# Tuning a Minibinder for a Bacterial Thioesterase, Swap by Swap

The target is a YbgC/FadM family acyl-CoA thioesterase from Bacteria.

Target sequence: MQIRVYYEDTDTGGIVYHSNYLNFCERARSETFFQKGLSPDMPTGGFVVKKIIANYLKPAKLGDLLDVKSSLKQIKAASFILIQSVYKDDIKLFEAEIILAYINREGHPQKIEDELKEIIVSLFDG

Starting minibinder, the first template: GRLRARRDGNRLRVELELAPEEAADPRAVLDYMSYFARQFPNVVRLEFEYDDGKITVDARFPQ

In silico complex, binder last:
Amino acid sequence: MQIRVYYEDTDTGGIVYHSNYLNFCERARSETFFQKGLSPDMPTGGFVVKKIIANYLKPAKLGDLLDVKSSLKQIKAASFILIQSVYKDDIKLFEAEIILAYINREGHPQKIEDELKEIIVSLFDG
Amino acid sequence: GRLRARRDGNRLRVELELAPEEAADPRAVLDYMSYFARQFPNVVRLEFEYDDGKITVDARFPQ
């Protein structure tokens, strides 16, 4: 997924706020669902961030064209794990491991059944 | 909510206990994580975890 850096994404020094890498990653994983005619928000529940391990390698700046890549690391009983990276050309600027919990409408963890596992694999593994 | 912070060298640990109404909306958790990430402009690594109404942040800065 490509993202252009605009003024709103940057601090007064023209560097992308560290928080915006997390927002770019969220947009990228949601877009993967939308492009398949799906939604990360389903009648049975949705996915929420449980954990992030983020490494900030090099800054992005105003006008940069970024590429956000998402890969499936693991699917667990009630969560799945993505590695999401932000590149400018072939240079990695940011990388995060993101744990997404499957939550019912009451906000409690619920099992990812086989049909949903197959969907996640088709979206991110491949 | 309640906030505790402890710094040890180039590492900072923060624990934030959310109020019950905030903890009821898991989507607000990403907003808190983003807010903390914005507060640390020179950080090289951030670890966020949400568990049972608590956000834990572990930040690492350059030497």

Every structure here, and every change in binding, is a computer prediction and not a laboratory measurement.

## Helix 2 and the loop beside His18

The first candidate carries p.Pro26Trp + p.Val43Gln. It is predicted to bind much more weakly than the template, which stays unchanged. In the template, the binder's Pro26, in helix 2, rests against the target's Val48, while Val43, in the loop before strand 3, sits against His18 and Tyr56. With both swaps, the model finds no reliable placement for either new side chain. Bulky Trp and polar Gln may both fit poorly, but this pair cannot divide the blame.

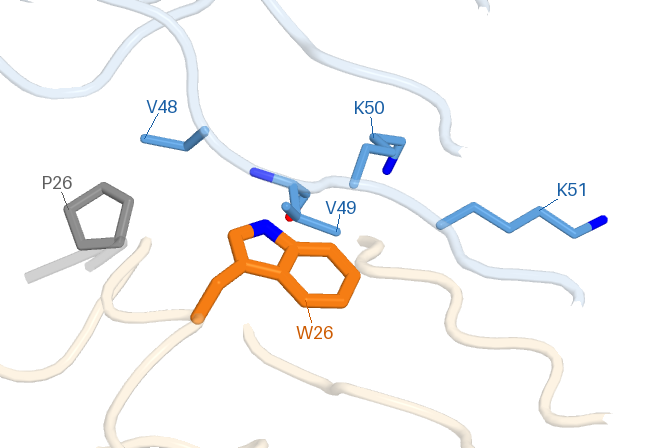
p.Pro26Trp laid onto the earlier pose, near the target's Val48, Val49, Lys50 and Lys51; the old side chain is gray, the new one orange and the target blue. Only one of the repeated predictions is pictured each time, with dashes for its possible hydrogen bonds; the text follows the consensus of the predictions, so the two can differ.

Next comes p.Phe40Met + p.Arg45Ile, a candidate computed to be strongly unfavorable, so the template is kept. The binder's Phe40, in the loop, gives a backbone hydrogen bond to His18, and Arg45, in strand 3, hydrogen-bonds to Asn55. Met40 holds no lasting contact with the target, and Ile45 has only a backbone hydrogen bond to Tyr56. The whole pose also moves: Val44 and Phe48 find new contacts, while Met33 and Arg38 lose theirs with Val49 and Tyr17. Ile cannot replace the polar side-chain bond of Arg, which may contribute, though the two swaps are not separated.

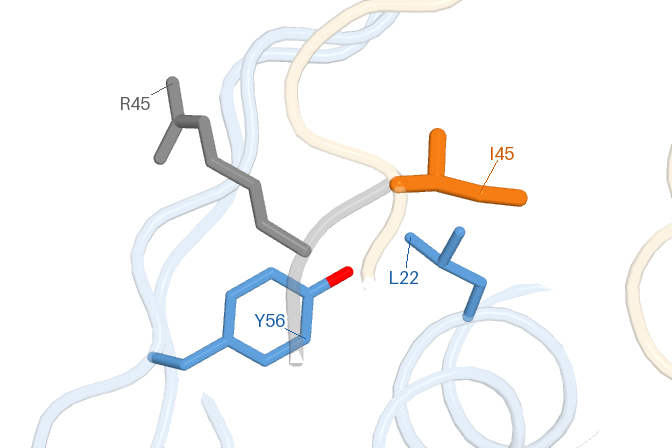
p.Arg45Ile in its new pose, with the old binder laid over it, near the target's Leu22 and Tyr56.

## Strand 3, the loop and helix 2 near Ile52, Tyr56 and Val49

With p.Phe48Lys alone, the candidate is predicted to bind more weakly, and the template does not change. Phe48 lies in the binder's strand 3, where its backbone pairs with that of the target's Ile52 and its ring covers the Ile52 side chain. Lys48 keeps the backbone pairing but loses the side-chain contact. A likely reason is that a charged chain is a poor partner for nonpolar Ile52. Contacts from Pro26, Met33 and Arg38 disappear as well.

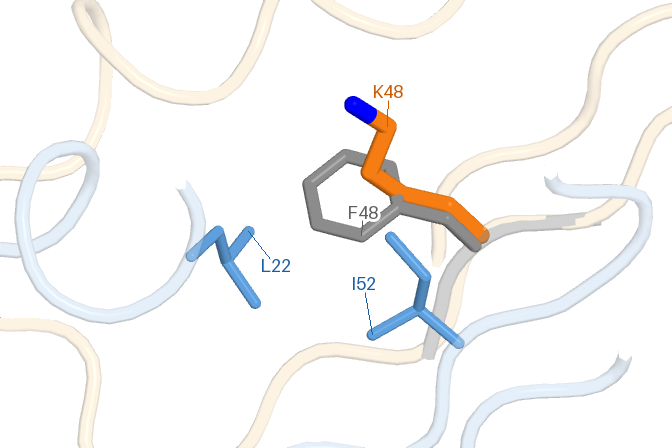
p.Phe48Lys near the target's Leu22 and Ile52.

The loop is revisited with p.Val43Asn. This candidate is computed to be highly unfavorable and is not carried forward. Val43 had been resting on the target's His18 and Tyr56; the model cannot place Asn43 with any confidence. Because this swap stands alone, the predicted loss belongs to position 43. Asn is polar where Val offered a nonpolar surface, which probably matters here.

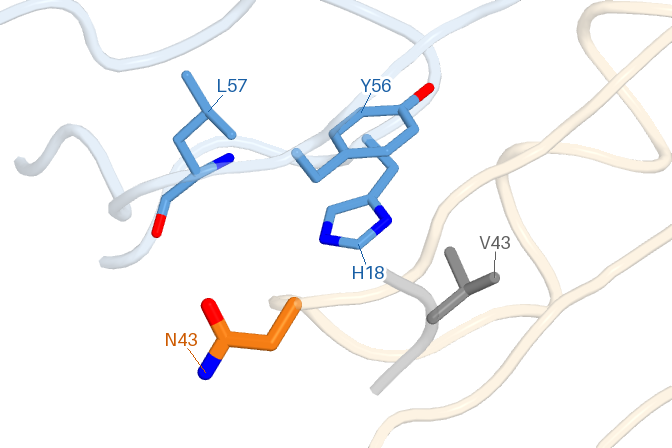
p.Val43Asn laid onto the earlier pose, near the target's His18, Tyr56 and Leu57.

Now take p.Val29Leu, in helix 2. Its predicted binding is about equal to the template's, so the template remains. Val29 only grazes the target's Val49, and Leu29 does the same. Elsewhere, Pro41 gains a backbone hydrogen bond to His18 and Glu49 a salt bridge with Lys51, while Arg38 loses its hydrogen bond to Tyr17. One nonpolar side chain has replaced another, so a small effect is unsurprising.

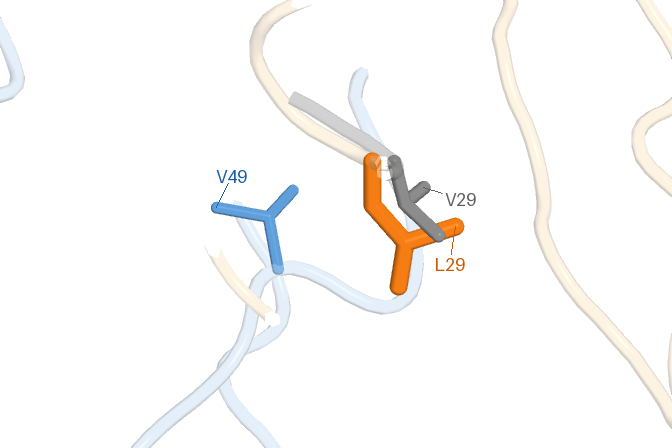
p.Val29Leu near the target's Val49.

Another swap at the loop position, p.Val43Ile, is computed to be neutral, and the template again stays put. Ile43 keeps the contacts with the target's His18 and Tyr56 and adds a backbone hydrogen bond to His18. Ser34 also gains a hydrogen bond to Asn23, but Leu46 and Phe48 lose side-chain contacts with Tyr56 and Ile52. Ile is nonpolar like Val, which may be why this position tolerates it.

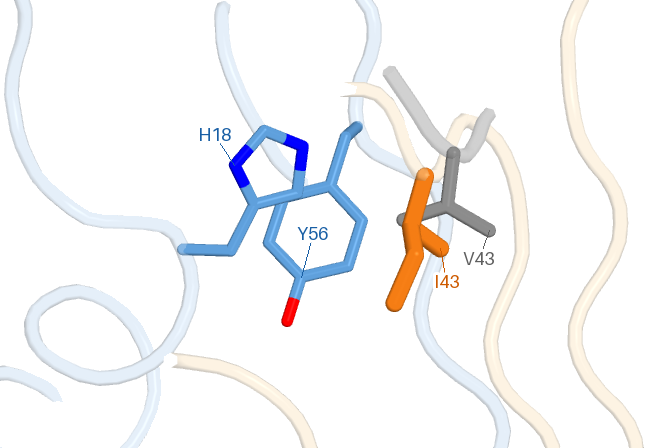
p.Val43Ile near the target's His18 and Tyr56.

## Strand 3 and the end of helix 2

The candidate with p.Leu46Trp is predicted to bind more weakly, leaving the template in place. Leu46, in strand 3, pairs through its backbone with the target's Ala54 and rests its side chain on Tyr56. Trp46 keeps both contacts and also reaches Leu22. Yet Phe48 loses its side-chain contact with Ile52, and Arg38 its bond to Tyr17. The large Trp may disturb its neighbors more than its extra contact repays.

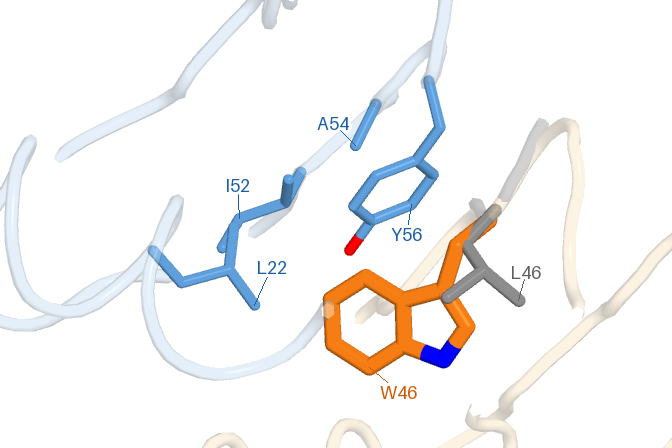
p.Leu46Trp near the target's Leu22, Ile52, Ala54 and Tyr56.

A double swap follows, p.Phe40Ile + p.Glu47Lys, and it is computed to be unfavorable; the template holds. Phe40 gives up its backbone hydrogen bond to the target's His18, with Ile40 only brushing that residue. In strand 3, Glu47 had rested against Ile53, whereas Lys47 brings its positive charge near the target's Lys51. Arg45 loses its bond to Asn55 too. Either swap could contribute, and the contacts do not say which matters more.

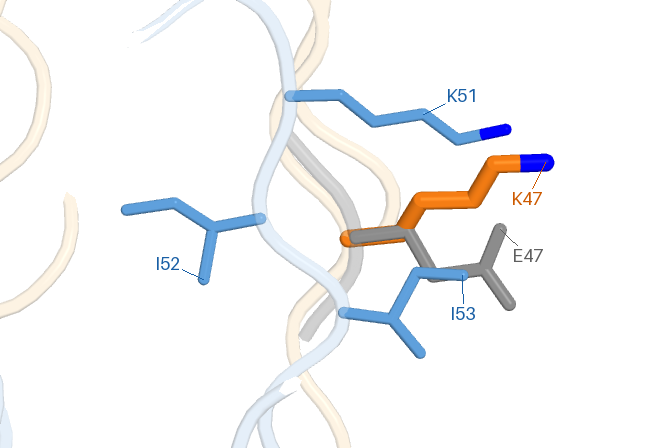
p.Glu47Lys near the target's Lys51, Ile52 and Ile53.

At the end of helix 2, p.Arg38Asn leaves predicted binding about the same, and the template is retained. Arg38 hydrogen-bonds to the target's Tyr17 and lies against it. Asn38 still touches Tyr17, adds contact with Ser19, and uses its side chain to hydrogen-bond with Ser19 and with the backbone of His18 and Ser19. The new polar contacts plausibly offset the lost one.

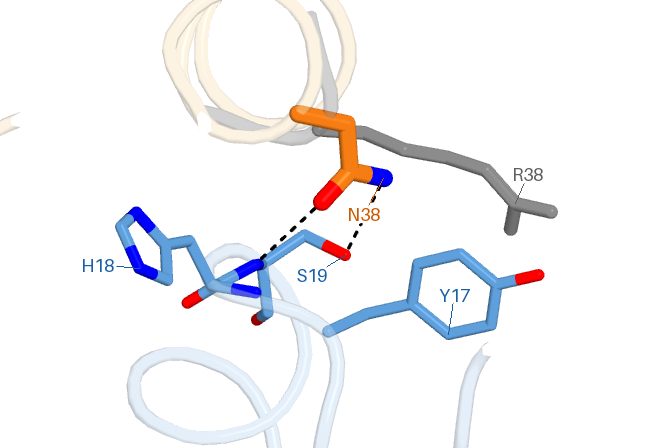
p.Arg38Asn near the target's Tyr17, His18 and Ser19.

One helix position and one strand position change in p.Ala37Gly + p.Glu47Gln. The pair is predicted to bind more weakly, so it is set aside. Ala37 had rested on the target's Ser19; Gly37, with no side chain, merely skims His18 and Ser19. Gln47 keeps the contact with Ile53. Arg38, Leu46 and Phe48 each lose a contact as well. The missing methyl group at 37 is a possible cause, but the swaps were not tried apart.

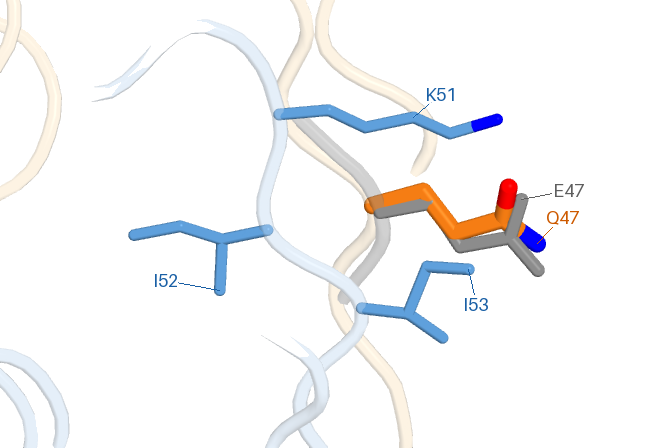
p.Glu47Gln near the target's Lys51, Ile52 and Ile53.

## The far end of strand 3 and its middle

In p.Arg27Ile + p.Tyr50Phe, one swap is in helix 2 and the other in strand 3. The computed result is neutral, and the template stays. Residue 27 has no lasting contact with the target before or after. Phe50 keeps the backbone hydrogen bonds of Tyr50 to the target's Lys50, and its ring now lies against Val48 and Lys50. Ser34 and Pro41 each gain a hydrogen bond, while Glu49 loses contact with Lys51. These mixed changes may roughly cancel.

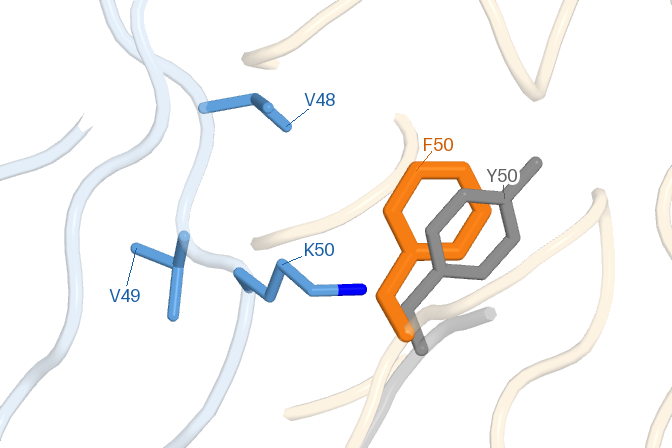
p.Tyr50Phe near the target's Val48, Val49 and Lys50.

At the neighboring position, p.Asp51Glu is also predicted to bind about as tightly as the template, which is not replaced. Asp51 forms a salt bridge with the target's Lys50; Glu51 stays close to that lysine without a clear bridge. Ser34 gains a hydrogen bond to Asn23. Both side chains are negative beside a positive Lys, which could explain the small effect.

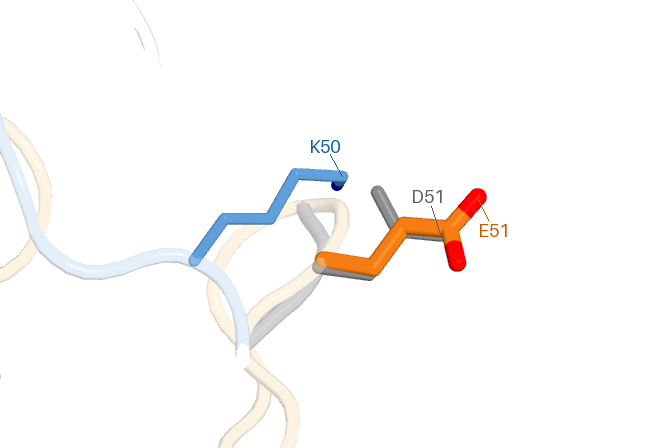
p.Asp51Glu near the target's Lys50.

Two nonpolar strand residues change in p.Leu46Ile + p.Phe48Leu. The candidate is computed to be neutral, so the template carries on as before. Ile46 retains the backbone pairing with the target's Ala54 and the contact with Tyr56; Leu48 retains both its pairing and its side-chain contact with Ile52. Arg38 loses its bond to Tyr17. Keeping both side chains nonpolar probably preserves the match.

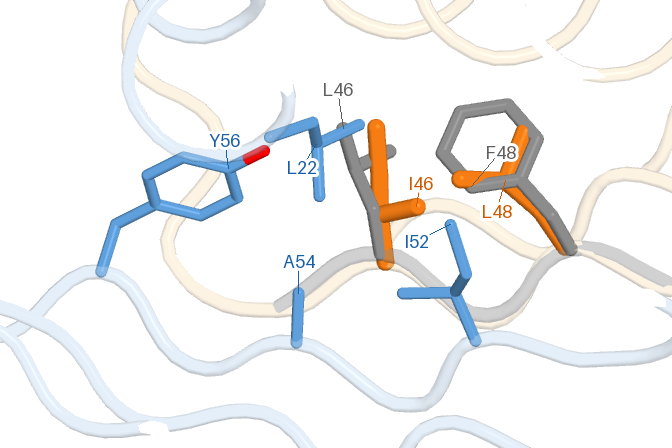
p.Leu46Ile + p.Phe48Leu near the target's Leu22, Ile52, Ala54 and Tyr56.

## Helix 2 over Leu22

Consider p.Ser34Leu, in the middle of helix 2. It is predicted to bind more tightly, and Leu34 enters the template. Ser34 makes only slight contact with the target's Ser19, Leu22 and Asn23, whereas Leu34 settles firmly against Leu22 and Asn23. Pro41 also gains a backbone hydrogen bond to His18. The larger nonpolar side chain likely suits Leu22 better than small, polar Ser.

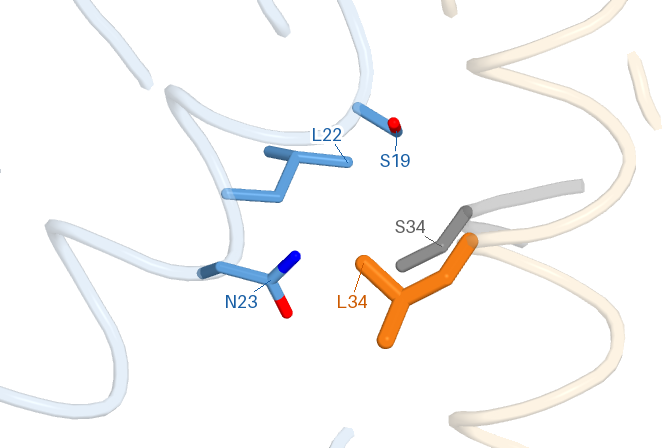
p.Ser34Leu near the target's Ser19, Leu22 and Asn23.

One helical turn earlier, p.Leu30Phe is computed to be favorable against this updated template, and Phe30 is carried forward too. Leu30 makes only light contact with the target's Glu26 and Val49. Phe30 presses against both and reaches Leu22. Val43 loses a backbone hydrogen bond to His18, but the broader nonpolar contact of the larger ring may outweigh that.

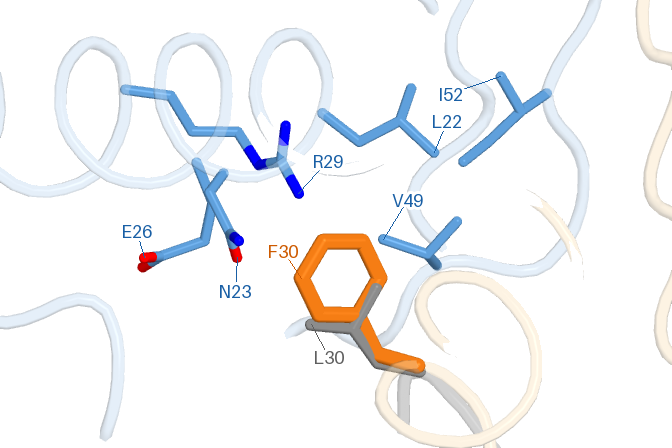
p.Leu30Phe near the target's Leu22, Asn23, Glu26, Arg29, Val49 and Ile52.

Position 34 returns with p.Leu34Phe, which is predicted to bind much more weakly; the template keeps Leu34. That Leu touches the target's Ser19, Leu22 and Asn23, but Phe34 loses Leu22. Leu46 and Phe48 also lose side-chain contacts with Tyr56 and Ile52, while Val43 regains its backbone bond to His18. Phe may simply be too large for this spot.

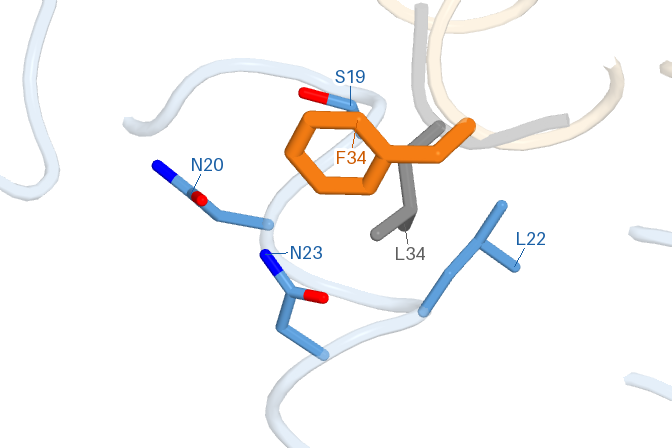
p.Leu34Phe near the target's Ser19, Asn20, Leu22 and Asn23.

## Loop, helix and strand around Val48 and Tyr56

The next candidate joins a loop swap to a strand swap, p.Asn42Gly + p.Tyr50Phe. It is predicted to bind more tightly, and both enter the template. Residue 42 stays at the edge of the target's His18. Phe50 keeps the backbone bonds to Lys50 and lays its ring on Val48, while Pro26 and Val29 gain contacts with Phe47 and Val48. Phe40 and Pro41 lose backbone bonds to His18. Removing the hydroxyl of Tyr may suit nonpolar Val48, but Phe50 was neutral when paired with Ile27 in the earlier template, so the gain belongs to the pair.

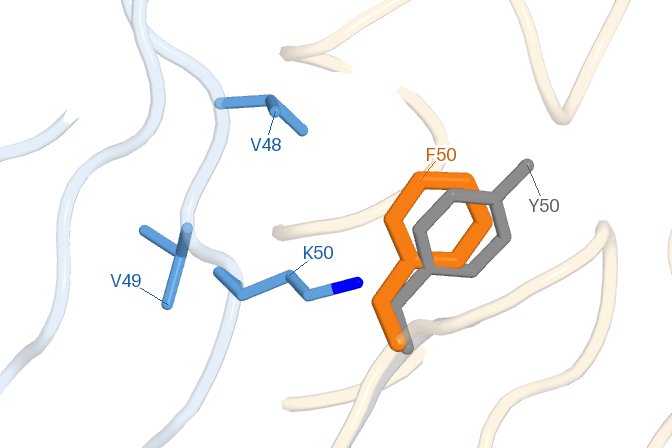
p.Tyr50Phe near the target's Val48, Val49 and Lys50.

With p.Val29Ala + p.Arg45Glu, the candidate is computed to be unfavorable, and the template does not move. Ala29 loses the contact Val29 had with the target's Val48. Glu45 loses the hydrogen bond to Asn55 and only skirts the residues around it. Pro26 gives up its contacts with Phe47, Val48 and Ile103, though Phe30 gains one with Ile52. The smaller side chain at 29 may weaken this nonpolar patch, but the share of each swap is unknown.

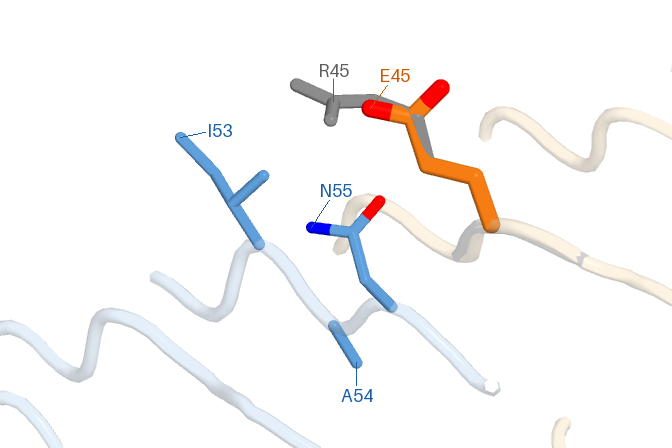
p.Arg45Glu near the target's Ile53, Ala54 and Asn55.

In strand 3, p.Leu46Met + p.Glu47Arg gives predicted binding about equal to the template's, so neither swap is adopted. Met46 keeps the backbone pairing with the target's Ala54 and the contact with Tyr56. Arg47 exchanges Ile53 for Lys51, resting along it despite the matching positive charges. Phe48 gains contact with Leu22, which may help balance that awkward pairing.

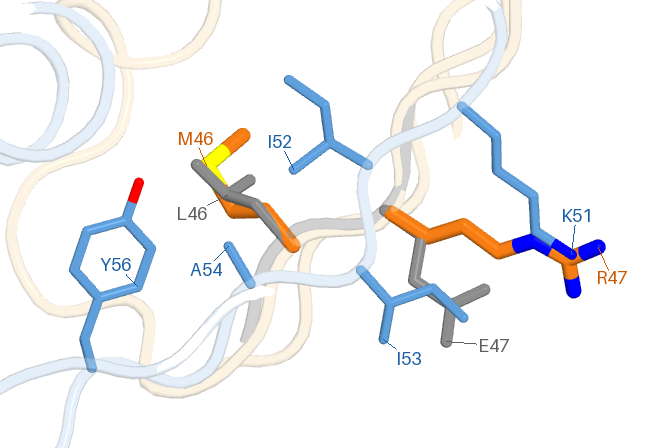
p.Leu46Met + p.Glu47Arg near the target's Lys51, Ile52, Ile53, Ala54 and Tyr56.

## The complete interface

That was the last candidate. The best design overall is the template holding p.Leu30Phe, p.Ser34Leu, p.Asn42Gly and p.Tyr50Phe, predicted to bind much more tightly than the starting design.

Final binder sequence: GRLRARRDGNRLRVELELAPEEAADPRAVFDYMLYFARQFPGVVRLEFEFDDGKITVDARFPQ

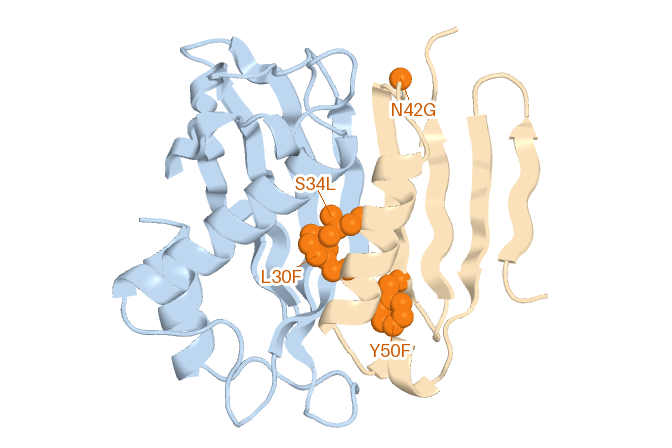
The whole final complex, with the target pale blue, the binder pale orange and the swapped side chains as orange spheres.

## What this target wants from a binder

The predictions favor a nonpolar face on helix 2. Position 34 needs Leu, which meets the target's Leu22; Ser is too slight and Phe appears too large. Position 30 favors Phe, against Leu22, Glu26 and Val49. Pro26 and Val29 complete this face near Val48, though their less favorable swaps came only in pairs.

In the loop, position 43 needs a nonpolar, branched side chain such as Val or Ile beside His18 and Tyr56; Asn is a poor choice there.

In strand 3, backbone pairing runs along the target's edge from Lys50 to Tyr56, and the side chains refine it. Position 48 should stay nonpolar against Ile52, avoiding Lys. Position 46 accepts medium nonpolar side chains but not Trp. Phe50 is worth keeping with Gly42, although their separate effects are unresolved. Arg45, with its bond to Asn55, is best left alone, a cautious lesson since both its replacements came in pairs. Position 47 gives no clear rule, and position 51 tolerates either acid near Lys50.